An arginine on a strand of the target, a PepSY domain-containing protein from Marinomonas, faced a pair of aspartates on the starting nanobody. None of the nanobodies described here was made or assayed, so every structure and outcome is a prediction.

Target sequence: MYLAKTLCTLILILSAAQAYAECPDWDARAAADKAAEKYVSGKIFKRGMVLKKHLPSKRKEVASYIYVKADDLYYTVYALINSKCNAQIIKRTNGKH

Starting nanobody: QLQLQESGPGLVKPSETLSLTCTVSGGSIRSNYSAWGWIRQPPGKGLEWIGDIFYLGISDYNPSLENRVTISVDTSKNQFSLKLSSVTAADTAVYYCARVHYNGGKEEKIDVRGQGTLVTVSS

Predicted structure:
């Protein structure tokens, strides 16, 4: 009886914490990689990496790793992923061999 | 060189919409590295981030204000704006427009800010 009430309280707290919108890491990586491939007209050669979560927006900064066959060069492309998993490209490196 | 200037009414009635415009001069609002944002400071309190927008329309808002706030960009006028609906006395604050710089893997930074404008919500 008492233990069941405690468990319900914990579940509600966890549910409320998840009610704050943010793009989950695996979706943020996917959105960033897709946007980066389009931006430089290339293909990922390694899955993107979440570098940081900005507060209070909970926007995630993701690095994407792209090979561009036309250039024979490797690029890192950085994007911000908002709470709706929309990607804004903010920076890219010079290409490297 | 880059300068931001807030404009708009200093007095707004409760339940109405607070509307401010920020004019960008000495530079272009069209920047992939920068978001254009609004922050506020209620009397005797700390700074509160309201939201920001990239010039192509991708925006984000403080979750505590999200249902009442809209930020828009007019690139032809080199301006961006804030609308905050259904205001109460709690929305009385100094409002600043700002440029927020996102530098891959580093802390976000407000690197240019306007002088601020006081908006009072009062009958």

With residues numbered sequentially along each chain rather than by an antibody scheme, that arginine was R59. It formed salt bridges with the binder's D52 and D60 in CDR2 and a hydrogen bond with Y102 in CDR3. The binder's Y33, F54, I58 and Y102 covered a patch made of target L80, Q88 and I90. Backbone hydrogen bonds joined binder S59 to target N82 and binder G105 to target E61. The binder's framework residue W49 rested on the target loop at P56 and S57, and its E108 lay against target H54.

Trial 1 made the change G104I in CDR3, and predicted affinity increased greatly. Glycine had only grazed target E61, Y78 and I90, whereas isoleucine packed against all three, probably burying surface that had been left uncovered. Binder F54 also settled against target R59, and binder D60 gained hydrogen bonds to target S83. This became the best design so far.

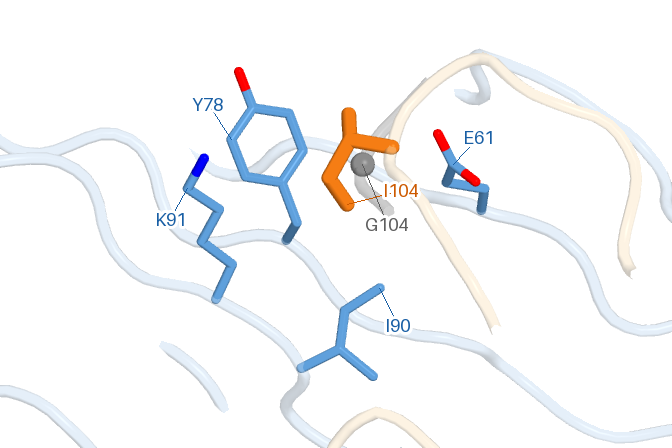
G104I beside target E61, Y78, I90 and K91, with the old side chain in gray, the new one in orange and target residues in blue. Here and below, any dashes link polar atoms that lie close in one sampled model; only those that persist from model to model count as bonds in the text.

Trial 2 introduced D52Y in CDR2, and the modelled interaction got much weaker. The aspartate's salt bridge to target R59 gave way to a glancing contact from the neutral tyrosine. Binder E108 picked up a salt bridge to the same arginine, but that apparently could not compensate. The change was dropped.

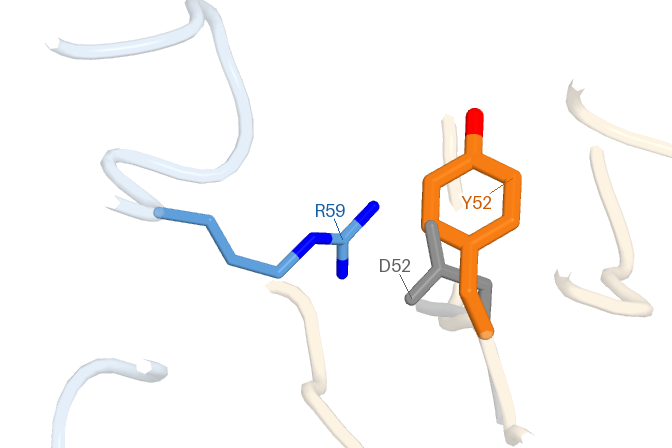
D52Y beside target R59.

With Y102R in CDR3, trial 3 decreased predicted affinity sharply. The tyrosine had packed against target H54 and L80 and hydrogen-bonded to R59. The variant could not be placed reliably on the target, so its contacts were unknown, though a positive charge beside R59 would plausibly be repelled. Y102 stayed.

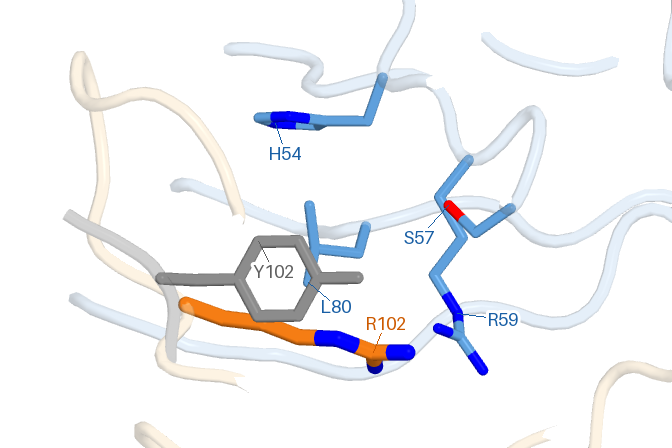
Y102R, laid onto the earlier design's pose, with target H54, S57, R59 and L80.

Trial 4 combined F54V and D60G in CDR2, and the modelled interaction became far weaker. The phenylalanine had rested on target R59, L80 and Q88, while the aspartate had touched target N82 and hydrogen-bonded to S83. No dependable binding arrangement emerged for the variant. Shrinking the ring or removing the polar side chain could each have been costly, and neither change was kept.

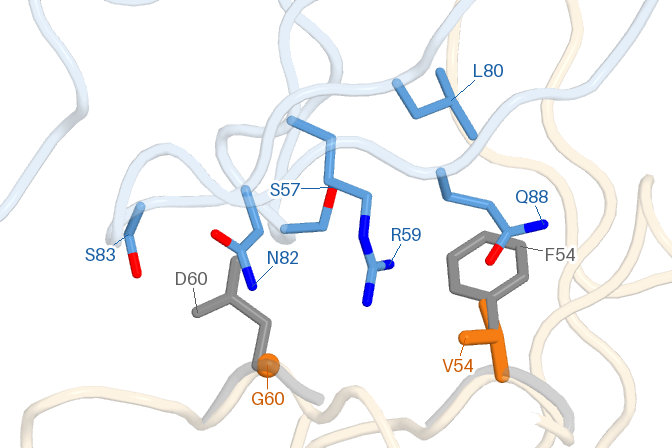
F54V and D60G, superposed on the earlier design's pose, with target R59, L80, N82, S83 and Q88.

Y102W and N103Y, both in CDR3, came together in trial 5, and predicted affinity decreased. Tryptophan still packed against target H54 and L80, but leaned on R59 without the tyrosine's hydrogen bond. Binder N103 had brushed target E61, and its replacement found no lasting partner. The larger rings seemed to offer little, although their effects could not be separated. Both were discarded.

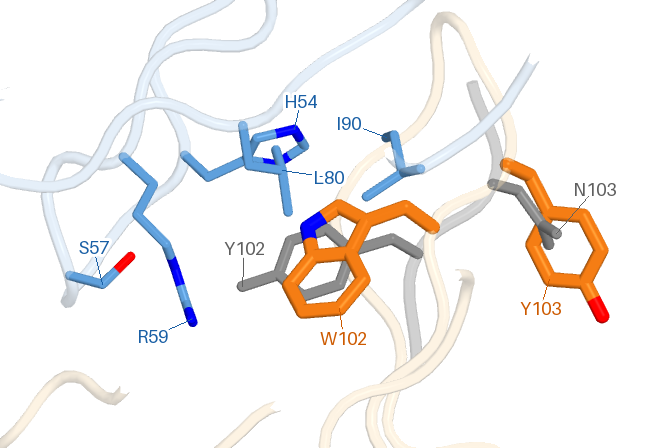
Y102W and N103Y with target H54, S57, R59, L80 and I90.

Trial 6 made Y33V in CDR1, and the modelled interaction got stronger. Valine packed against target I90 as tyrosine had, and the neighbouring binder residue N32 gained a backbone hydrogen bond to target Q88. The smaller side chain may have let the loop sit better against that strand. The best design so far now carried G104I and Y33V.

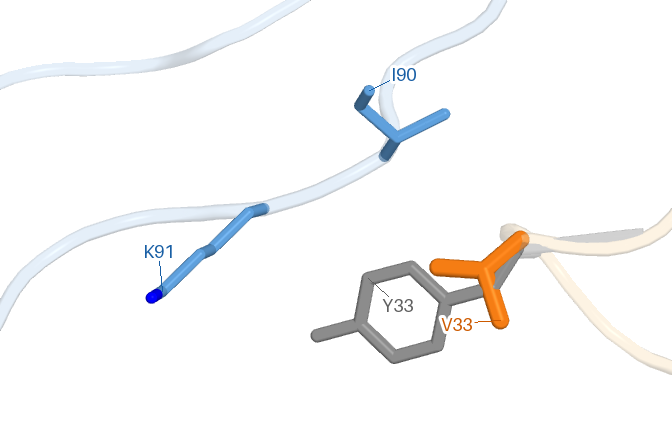
Y33V beside target I90 and K91.

In trial 7, V33I and F54V together decreased predicted affinity greatly. Before the changes, binder V33 had touched target I90, and F54 had covered target R59, L80 and Q88. Afterwards, the binder's placement was uncertain. F54V had now appeared in two large losses, which suggested that the ring mattered, but it came with another change each time. The pair was set aside.

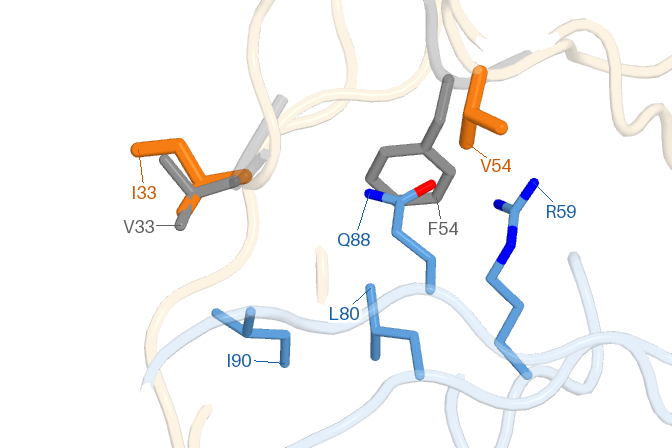
V33I and F54V with target R59, L80, Q88 and I90.

Trial 8 brought E107A into CDR3, and the modelled interaction weakened. Glutamate had formed a salt bridge with target K52, whereas alanine scarcely reached target K52 and H54. The bond from binder N32 to target Q88 also disappeared. Loss of the charge pair was the simplest explanation, and E107 was retained.

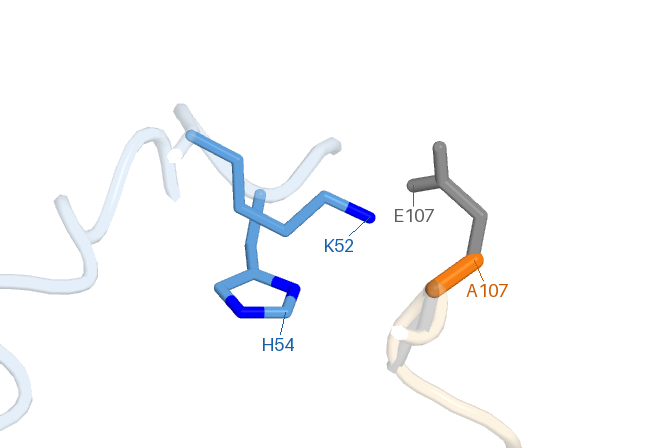
E107A beside target K52 and H54.

Predicted affinity decreased with E108D, one position further along, in trial 9. The glutamate had packed against target H54 and L55 and hydrogen-bonded to H54 and S57. Aspartate held on to H54 alone, and the binder also lost its N32 bond to target Q88 and its V33 packing on target I90. The charge was the same, so the cost probably came from a side chain one carbon shorter. E108 stayed.

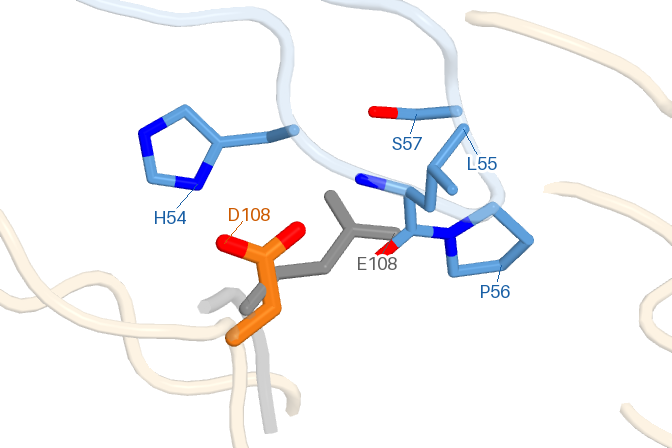
E108D with target H54, L55, P56 and S57.

Trial 10 paired D52Y with S59Y in CDR2, and the modelled interaction got weaker. Binder position 52 again lost its salt bridge to target R59. The new Y59 kept serine's backbone hydrogen bond to target N82 and added packing against target K84. That may have softened the loss relative to trial 2, but the two trials began from different designs. Neither change was carried forward.

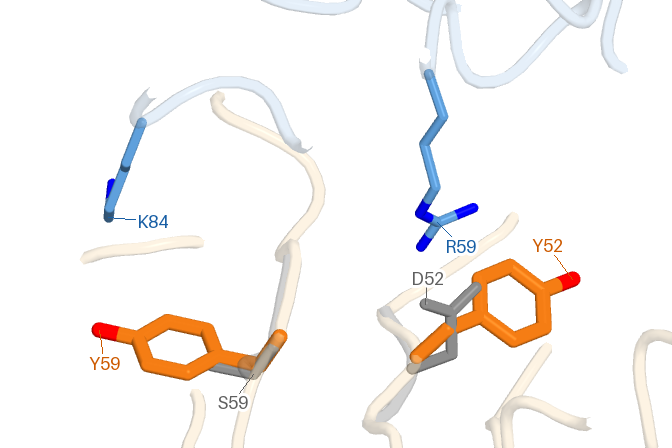
D52Y and S59Y with target R59 and K84, the old binder laid onto the new pose.

D52E, in trial 11, decreased predicted affinity steeply. Glutamate preserved the salt bridge to target R59 and also packed against it, while the bond from binder N32 to target Q88 was lost. These contacts did not explain so large a drop. The longer side chain may have fitted the space poorly, and the aspartate was kept.

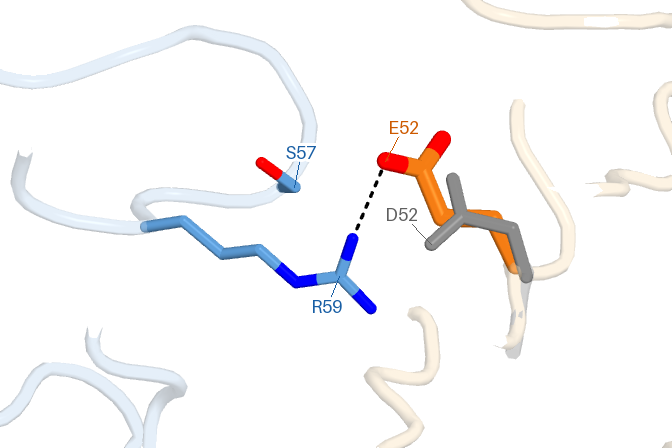
D52E beside target S57 and R59.

Trial 12 joined D52V with K106Q in CDR3, and the modelled interaction became much weaker. Valine could not form the salt bridge and hardly met target R59, while binder position 106 only skimmed target K52 and H54 before and after. Binder E108 paired with R59, but N32, V33 and W49 lost their contacts with target Q88, I90 and P56, respectively. D52V was the likelier cause, though it was not isolated, and both changes were dropped.

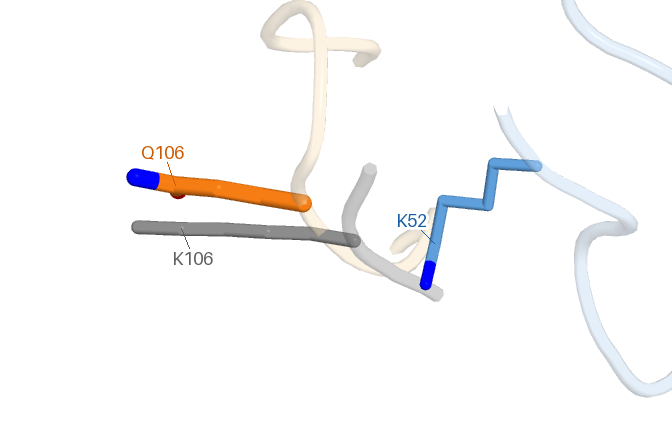
K106Q beside target K52, the old binder laid onto the new pose.

Trial 13 placed A35Y in CDR1, giving a large decrease in predicted affinity. Alanine had sat just within reach of target R59, and the tyrosine variant had no trustworthy placement. A bulky ring may have crowded the interface or the nanobody's own core, since a light contact need not mean spare room. A35 remained.

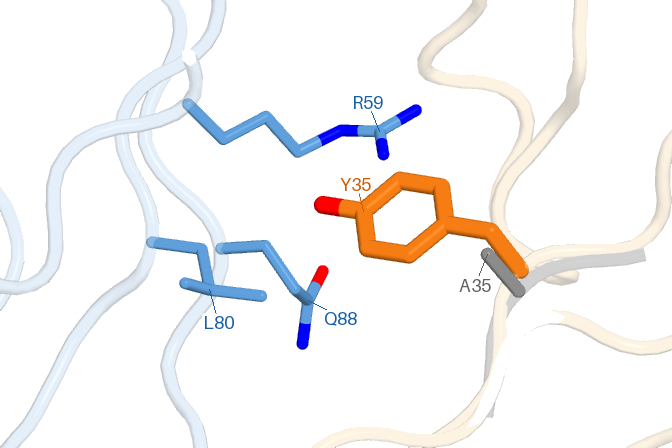
A35Y with target R59, L80 and Q88.

Trial 14 combined L56T in CDR2 with Y102S in CDR3, and the modelled interaction got stronger. Leucine had made no consistent contact, whereas threonine hydrogen-bonded to target Q88. Serine gave up the tyrosine's packing and its bond to target R59, keeping only a faint touch on L80. Binder E108 gained a salt bridge to R59 while losing its backbone bond to target H54 and its packing on L55, and binder D60 lost a bond to target S83. The threonine's bond, extra room around the arginine, or both could have accounted for the gain. Both changes entered the best design so far.

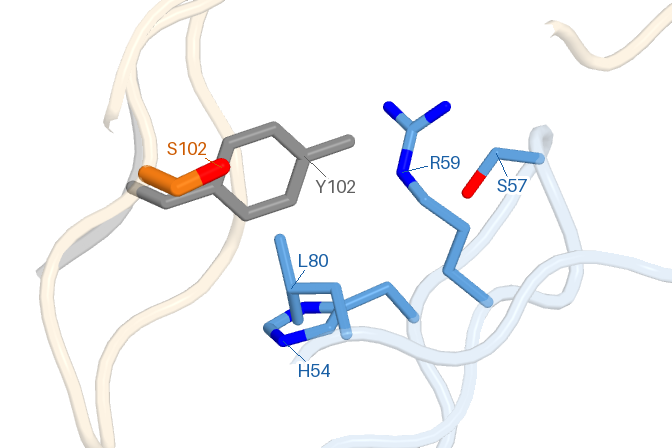
Y102S with target H54, S57, R59 and L80.

With D52R in trial 15, predicted affinity decreased greatly. The aspartate had been paired with target R59, and the variant yielded no reliable model of the complex. Reversing the charge presumably turned attraction into repulsion, as well as adding bulk. The change was rejected.

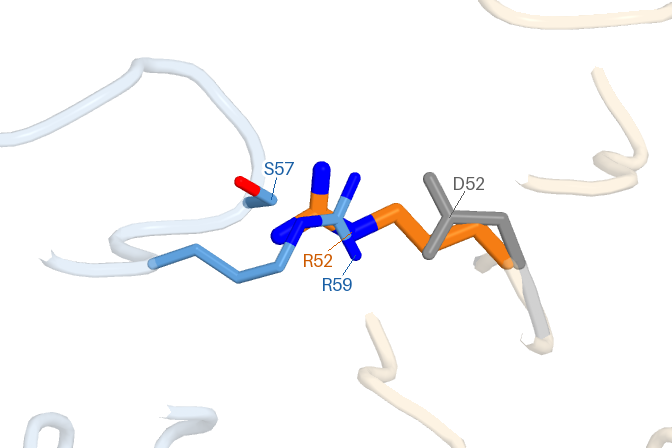
D52R, laid onto the earlier design's pose, with target S57 and R59.

Trial 16 made D60N and E107P, and the modelled interaction weakened. Asparagine kept the packing on target N82 and hydrogen-bonded to target S57 and S83, but lacked the aspartate's salt bridge to R59. Binder E107 by then only grazed target K52 and H54, as did the proline. Binder F54 gained packing on target I90, and N32 lost its bond to target Q88. Either lost charge or a stiffer CDR3 could have been responsible, and neither change was kept.

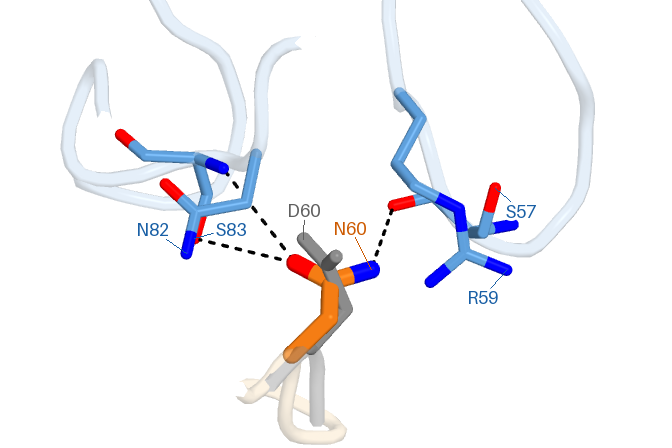
D60N with target S57, R59, N82 and S83.

The best design overall was the one from trial 14, carrying Y33V, L56T, Y102S and G104I. Its predicted affinity was far higher than that of the starting nanobody.

Final sequence: QLQLQESGPGLVKPSETLSLTCTVSGGSIRSNVSAWGWIRQPPGKGLEWIGDIFYTGISDYNPSLENRVTISVDTSKNQFSLKLSSVTAADTAVYYCARVHSNIGKEEKIDVRGQGTLVTVSS

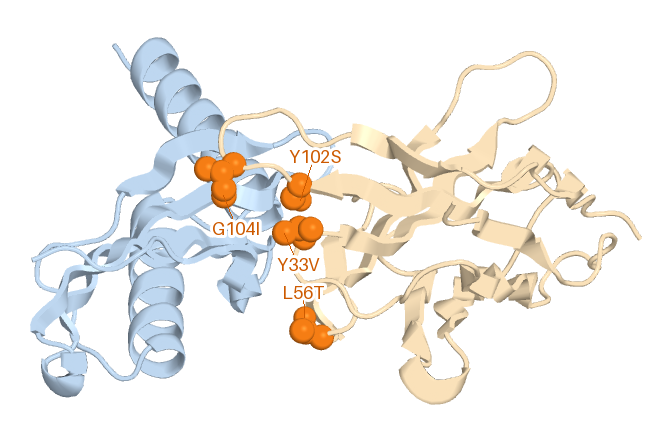
The whole final complex, with the target in pale blue, the binder in pale orange and the side chains that differ from the start as orange spheres.

The predictions favored a binder that surrounded target R59 with acidic side chains of suitable length: aspartate at 52 and 60, and glutamate at 108. Position 52 was especially strict, as every replacement tried there lowered predicted affinity, even glutamate. They also favored nonpolar cover on the nearby strands, above all isoleucine at binder position 104 against target E61, Y78 and I90. In the best design, binder F54 lay over target R59 and Q88, I58 along target N82 and N86 to Q88, and W49 on target P56 and S57.

Around that core, the predictions preferred valine to tyrosine at binder position 33, glutamate to alanine at 107, and the small polar pair T56 and S102, judged only together. Hydrogen bonds ran from binder N32 and T56 to target Q88, from binder S59 to target N82, and from binder G105 to target E61. The predictions disfavored arginine at binder positions 52 or 102, a bulky ring at 35 or 52, and a shorter acid at 108, as well as the paired changes that removed the ring at 54 or the charge at 60.